A loop phenylalanine, touched by both helices of the starting binder, marked the site on the target, a gamma-glutamylcyclotransferase family protein from Parasitiformes.

The target sequence, possibly one domain of the protein: MSLISRAMHRIFVYGTLKSGEPNAHLMVDSTLGKATFVGKAETVRKFPLLIASRFNVPYLLYKPGTGHRIIGEVYDVDDKLLQFLDEFENHPNYYLRQQEDVEFELDKRIEKAWVYMMMNFRDELLQKSLMANYSSKGPHGLQYVESEDTDRVEDLYT

The starting minibinder, of 73 residues: MEGLSLEEQAEVLEAIRDALKKGKKILEKKAKTADEEDREAYYQLVAIFQSRMKAVRFMAIEVELDMEKEAAQ

A model of the two together, with the target as the first chain:
């Protein structure tokens, strides 16, 4: 081991950072840091995942046992990308990352991963429709449109 | 946002989020065409703009819940 150890951090992403979602490009740009895709997984515990406002973005609430096991993707990221993601998620002001057990789809192994969650919320949010899987193109929300496009109708909501 | 109706508060938050999203898109375009030395700096600004958008979105949650509460009364 060198005198400078490169720590890798296991991150579970369930929203706009997932493959095929609007911010997925940030997980593959090497200038932001190193990320290695580990696999598709779901949380072992249930959590509420919902769309809370007119903006088509998901919110994952820390209330273990409510909702569904959350479907997402696991990456191993270096310190540099972790710091970028913390800023990107406005951690720790609105989201606090928590260690959670996740179960990988292919081999069913269970590993700990960081998950960004909303720790403080009004109980009224629990009345929203809860989902297991977020898609920006799903029936739960508006289509995501790039801002410079000529037909950007729902760009304002993502 | 004292002095604004809930509907006006939602409109203000939409306007702020729109401006931040437009800025973020411009910064992302600059990052795409920047050399490696400058790309990191542009993406750091992207993260800041996204962080501010997240704050605005949390404020919007509170406004939407208050609007729903009024409609239920």
């Amino acid at each position: 081991m060198s005198l400078i150890s490169r720590a890798m951090h296991r991150i579970f992403v369930y929203g706009t950072l997932k493959s095929g979602e609007p911010n997925a490009h940030l997980m593959v740009d090497s200038t932001l840091g190193k990320a290695t895709f580990v696999g598709k997984a779901e949380t072992v515990r249930k959590f509420p995942l919902l769309i809370a406002s007119r903006f088509n973005v998901p919110y994952l609430l820390y209330k273990p046992g409510t909702g569904h096991r959350i479907i997402g993707e696991v990456y191993d990221v270096d310190d540099k990308l972790l710091q970028f993601l913390d800023e990107f998620e406005n951690h720790p002001n609105y989201y606090l990352r928590q260690q959670e057990d996740v179960e990988f789809e292919l081999d069913k192994r269970i590993e700990k991963a960081w998950v960004y969650m909303m720790m403080n919320f009004r109980d009224e949010l629990l009345q929203k429709s809860l989902m297991a899987n977020y898609s920006s193109k799903g029936p739960h929300g508006l289509q995501y449109v790039e801002s410079e496009d000529t037909d950007r109708v729902e760009d304002l909501y993502t | 946002m004292e002095g604004l109706s809930l509907e006006e508060q939602a409109e203000v938050l939409e306007a702020i989020r729109d401006a931040l999203k437009k800025g973020k898109k411009i910064l992302e375009k600059k990052a795409k065409t920047a050399d490696e030395e400058d790309r990191e700096a542009y993406y750091q600004l992207v993260a800041i703009f996204q962080s501010r958008m997240k704050a605005v979105r949390f404020m919007a949650i509170e406004v939407e819940l208050d609007m729903e509460k009024e409609a239920a009364q």

All structures and outcomes were computed, so statements about binding describe predicted interface quality without experimental support.

The phenylalanine, target Phe55, met Arg17 from the binder's first helix and Arg57 and Ala60 from its second. The second helix supplied most of the interface. Each round tested an edit against the incumbent, the best design up to that point.

## Round 1: L65W

L65W, late in the second helix, weakened the modelled interaction. Leucine had rested against target Arg122, Glu124 and Leu125, whereas tryptophan lost Leu125. The bulky ring may have fitted poorly beside that aliphatic neighbour, although contacts also shifted elsewhere. Leucine was retained.

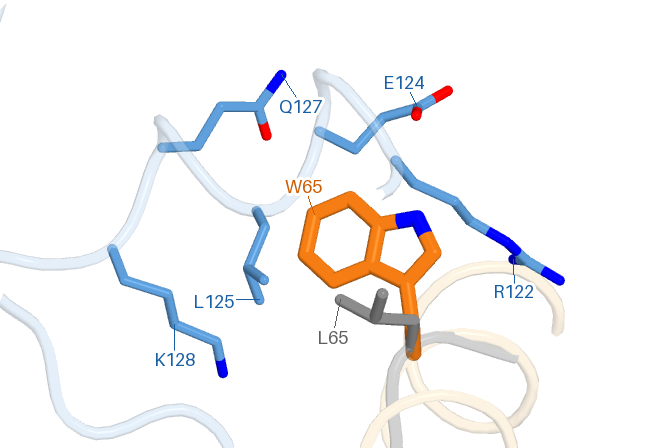
L65W near target Arg122, Glu124 and Leu125, with the old side chain gray, the new one orange and target residues blue. The close-ups each come from a single predicted structure, whose polar contacts are dashed; only those that persist from model to model count as bonds in the text.

## Round 2: K21R

The predicted effect of K21R, in the first helix, was neutral. Neither lysine nor arginine held a steady target contact, and the charge was conserved. The incumbent stood.

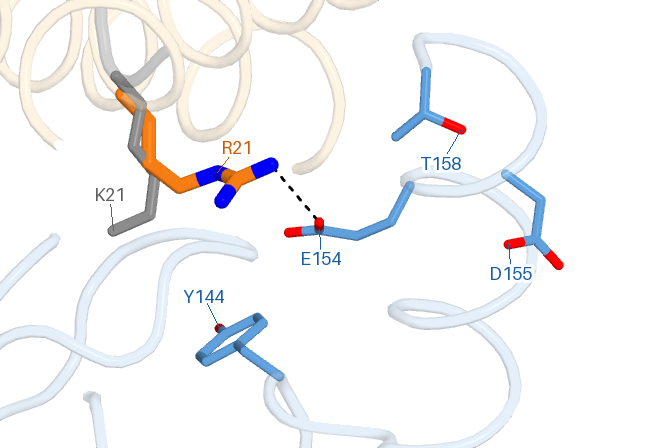
K21R with target Tyr144, Glu154 and Asp155.

## Round 3: E14T

With E14T, in the first helix, the modelled interaction got stronger. Glutamate's salt bridge to target Arg54 gave way to threonine lying against target Phe55, while binder Glu64 gained a hydrogen bond to the Arg54 backbone. A small, uncharged side chain bearing a methyl group plausibly suited the aromatic ring better. The edit was carried forward.

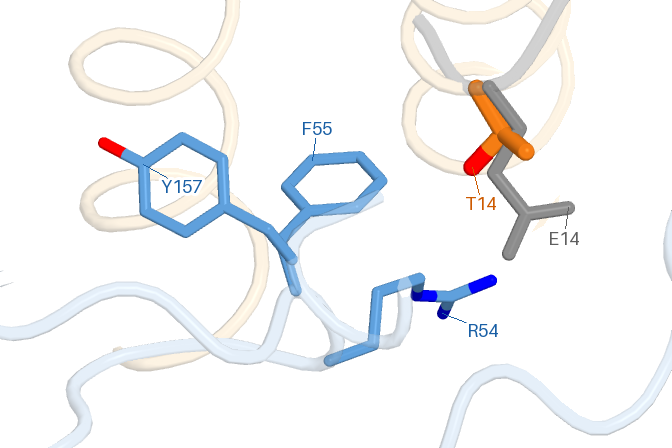
E14T beside target Arg54 and Phe55.

## Round 4: R57E

R57E, a charge reversal in the second helix, had a positive predicted effect. Arginine had contacted target Phe55 and Val57; glutamate kept Phe55 and formed a hydrogen bond to target Tyr59. The gain may have come from that bond, or from removing a long cationic side chain from a largely hydrophobic patch. E14T+R57E became the incumbent.

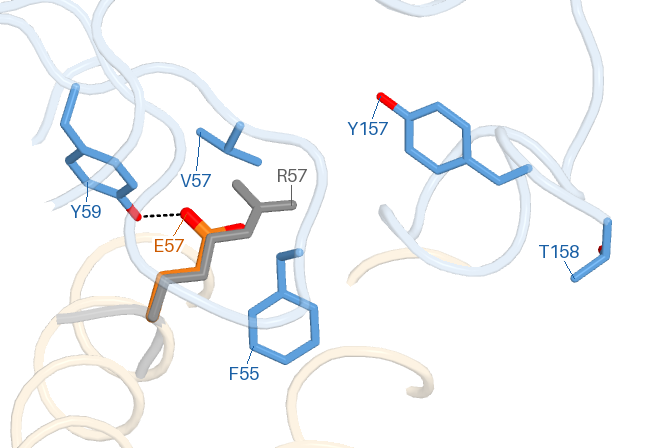
R57E with target Phe55, Val57 and Tyr59.

## Round 5: D18K

D18K left the modelled interaction about as strong as before. This first-helix aspartate had formed a salt bridge with target Arg152, and lysine found no steady partner, suggesting that the bridge contributed little. The edit was not kept.

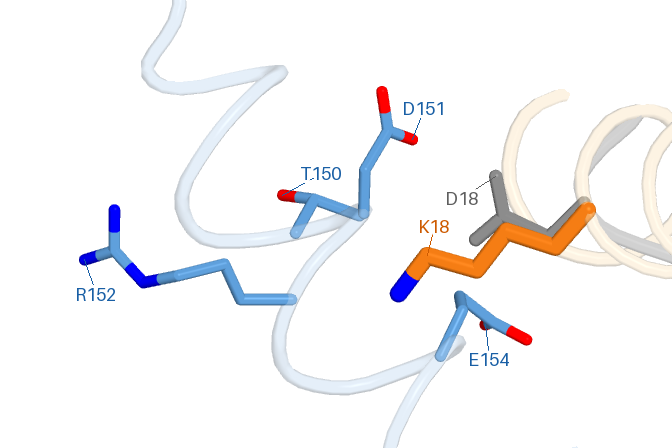
D18K near target Asp151, Arg152 and Glu154.

## Round 6: T14W

For T14W, the predicted effect was negative. Tryptophan preserved threonine's contact with target Phe55 and also reached Ser53, but hydrogen bonds from binder Lys24 and Glu28 to target Asn23 and His25, respectively, disappeared. Accommodating the large ring may have shifted the first helix, at a cost that new contacts did not repay. Threonine stayed.

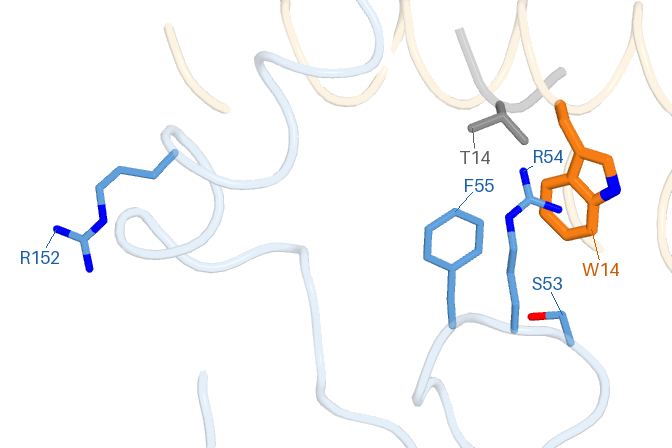
T14W beside target Ser53, Arg54 and Phe55.

## Round 7: K54I

K54I, midway along the second helix, strengthened the modelled interaction. Lysine had lain against target Glu89 and Asn90, forming a salt bridge with the former. Isoleucine gave up the bridge but touched both residues and added target Tyr94 and Tyr95, so hydrophobic contact with these rings probably outweighed the charge pair.

Elsewhere, binder Lys21 gained a hydrogen bond to the backbone of target Val145. Binder Glu57 lost its bond to target Tyr59, which therefore appeared dispensable. The incumbent became E14T+K54I+R57E.

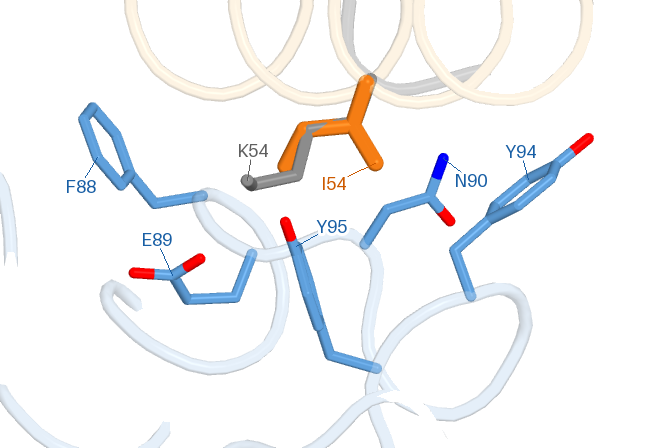
K54I among target Glu89, Asn90, Tyr94 and Tyr95.

## Round 8: A47R

A47R, in the second helix, made no appreciable predicted difference. Like alanine, arginine contacted target Phe84, Glu87 and Phe88, and it added a salt bridge to Glu87. The cost of ordering and desolvating a long charged side chain may have cancelled any benefit. Alanine was retained.

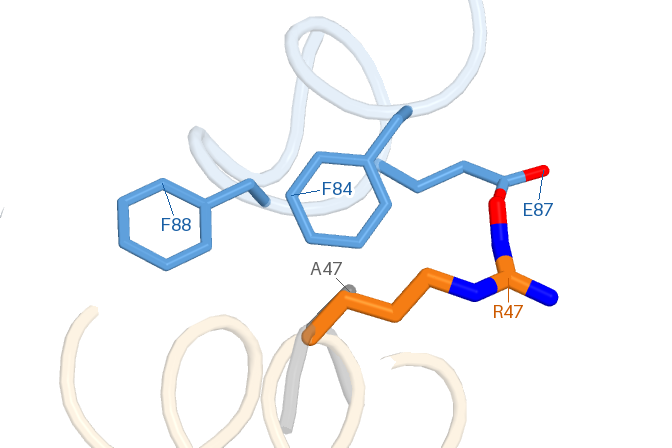
A47R with target Phe84, Glu87 and Phe88.

## Round 9: I54V

The modelled interaction held steady with I54V. Valine, also branched at the beta carbon, preserved isoleucine's contacts with target Glu89, Asn90, Tyr94 and Tyr95. The extra carbon of isoleucine seemed unnecessary, but the incumbent was not displaced.

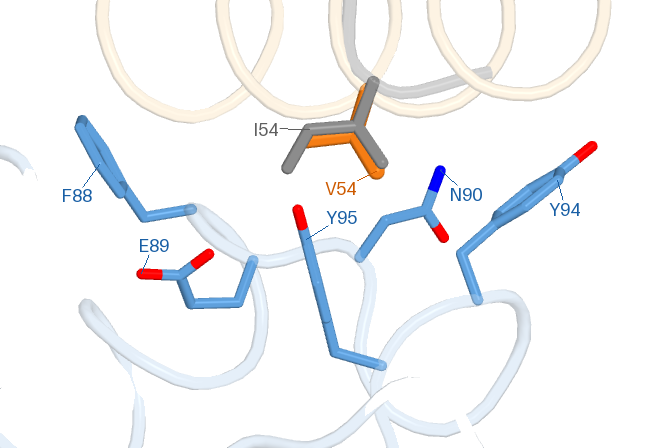
I54V among target Glu89, Asn90, Tyr94 and Tyr95.

## Round 10: I54L

I54L had a negative predicted effect. Leucine kept target Glu89 and Tyr95 but lost Asn90 and Tyr94, and binder Phe58 parted from target Tyr59. Because leucine and isoleucine are hydrophobic isomers, shape was the likely cause: branching near the backbone apparently fitted this surface better. Isoleucine remained.

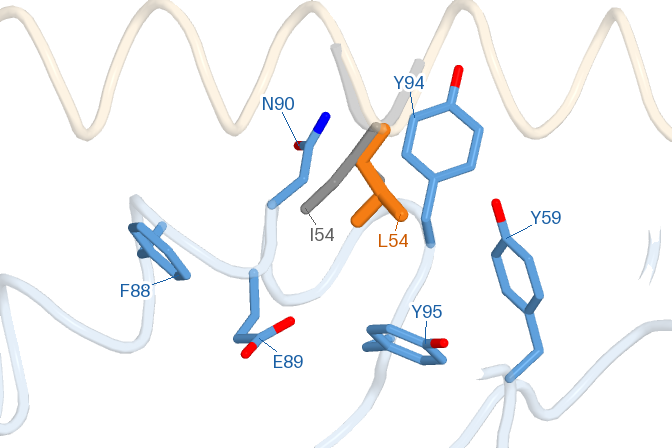
I54L with target Tyr59, Glu89, Asn90, Tyr94 and Tyr95.

## Round 11: D18Q

D18Q was neutral in its predicted effect. Glutamine exchanged aspartate's salt bridge to target Arg152 for contact with target Leu156, again suggesting that this position did not need a negative charge. The edit was set aside.

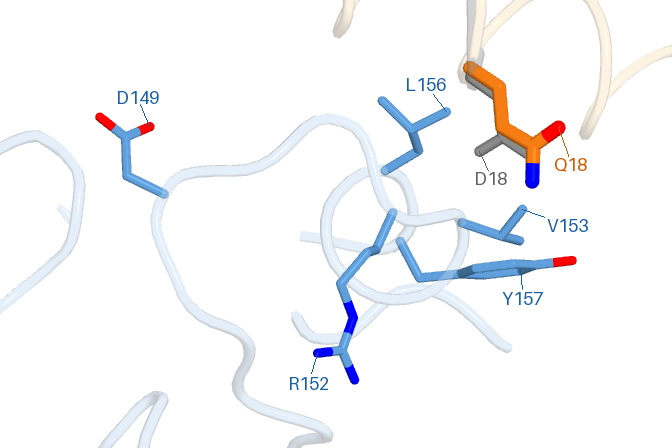
D18Q near target Arg152 and Leu156.

## Round 12: D66E

After D66E, late in the second helix, the modelled interaction was essentially unchanged. Both acids paired with target Arg122, whose flexible side chain presumably accommodated the difference in length. Aspartate stayed.

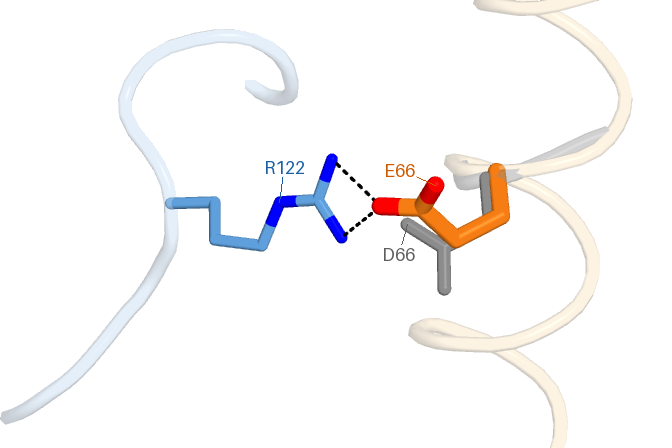
D66E beside target Arg122.

## Round 13: V46I

V46I, in the second helix, neither strengthened nor weakened the modelled interaction. Valine only grazed target Phe88, and the larger isoleucine did no more, so it probably buried little additional surface. The incumbent stood.

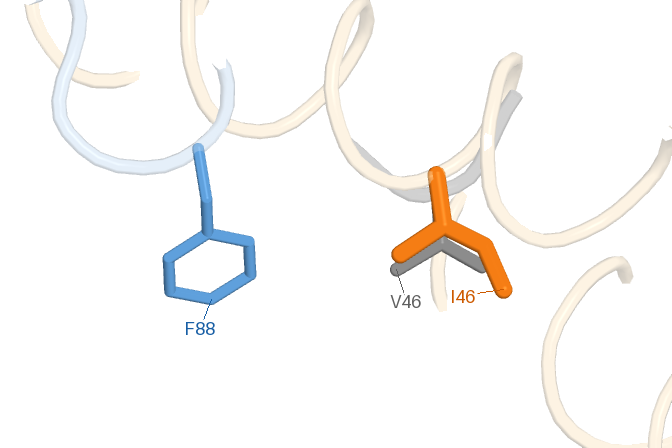
V46I near target Phe88.

## Round 14: D18E

The predicted effect of D18E was negligible. Despite retaining the charge, glutamate lost the salt bridge to target Arg152 and made no lasting contact in its place. This matched the tolerance seen with lysine and glutamine, and aspartate was kept.

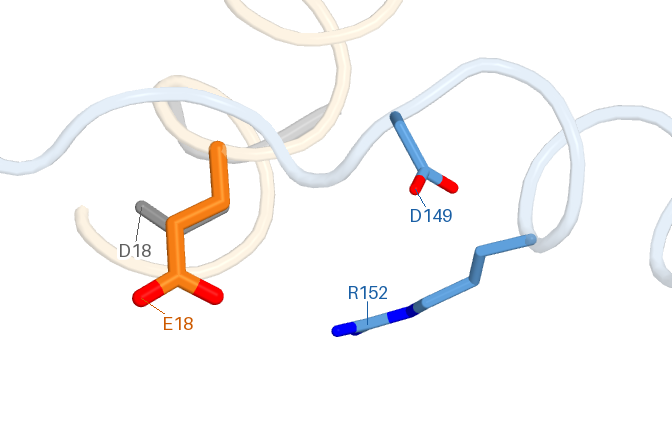
D18E with target Asp149 and Arg152.

## Round 15: K22T

With K22T, in the first helix, the modelled interaction stayed level. Neither residue engaged the target consistently, which probably explained the indifference to size and charge. The edit was not carried forward.

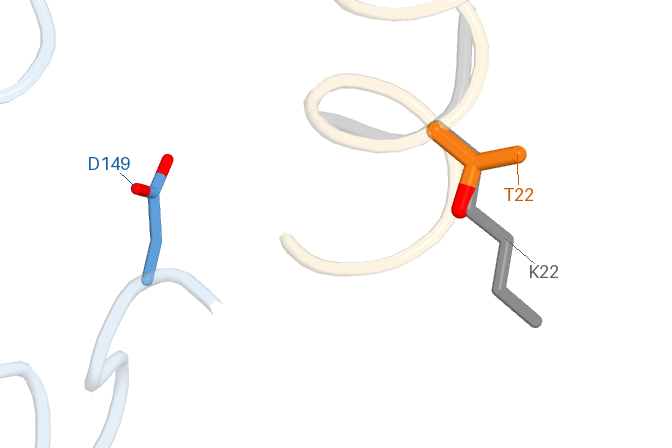
K22T with target Asp149.

## Round 16: K25R

K25R, also in the first helix, had a neutral predicted effect. Lysine had formed a salt bridge with target Glu146, whereas arginine merely brushed target Asp151 and Glu154. The hydrogen bond from binder Lys21 to target Val145 also went, implying that neither polar link was essential. Lysine was retained.

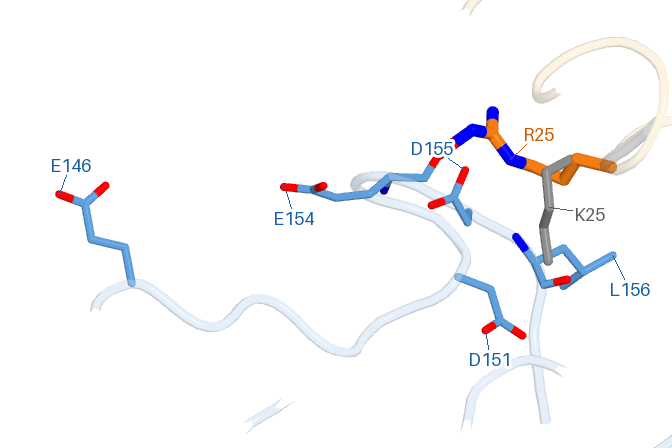
K25R near target Glu146, Asp151 and Glu154.

## The final design and the target's preferences

The best design overall was E14T+K54I+R57E. Its interface was confidently predicted, and its modelled interaction was far stronger than that of the starting binder.

The final sequence: MEGLSLEEQAEVLTAIRDALKKGKKILEKKAKTADEEDREAYYQLVAIFQSRMIAVEFMAIEVELDMEKEAAQ

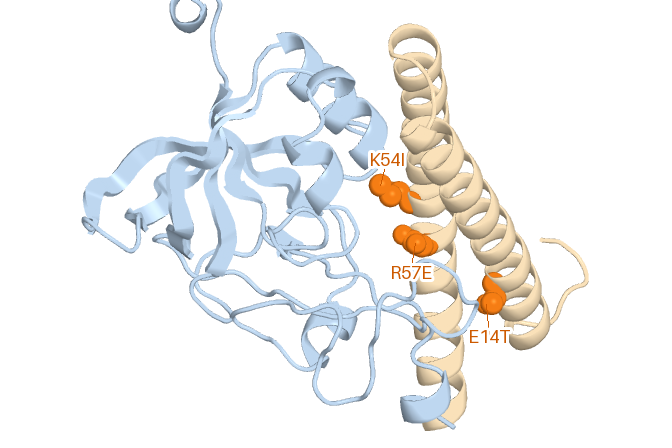
The whole final complex, with the target pale blue, the binder pale orange and the side chains of E14T+K54I+R57E as orange spheres.

The binder's second helix carried most of the interface. Its Ile54, Phe58 and Ile61 covered a tyrosine-rich surface that included target Tyr59, Tyr94 and Tyr95. Toward one end, binder Tyr43 met target Leu26, Asp29 and Leu32; toward the other, binder acids paired with target Arg54, Arg122 and Lys128. Binder Tyr43, Phe58 and Ile61 were never edited, so their importance was inferred from contacts alone.

The predictions favored a beta-branched hydrophobic residue, isoleucine or valine, at binder position 54. Around target Phe55, they favored a small, uncharged threonine at binder position 14 and glutamate over arginine at 57. At binder position 65, beside target Leu125, they preferred leucine to a bulky aromatic ring. The binder residues to avoid, by the same predictions, were tryptophan at 14 or 65, glutamate at 14, and lysine or leucine at 54. The edits tried at 18, 21, 22, 25, 46, 47 and 66 made little difference, even when salt bridges formed or broke, suggesting that close side-chain fit mattered more to this target than additional charge pairs.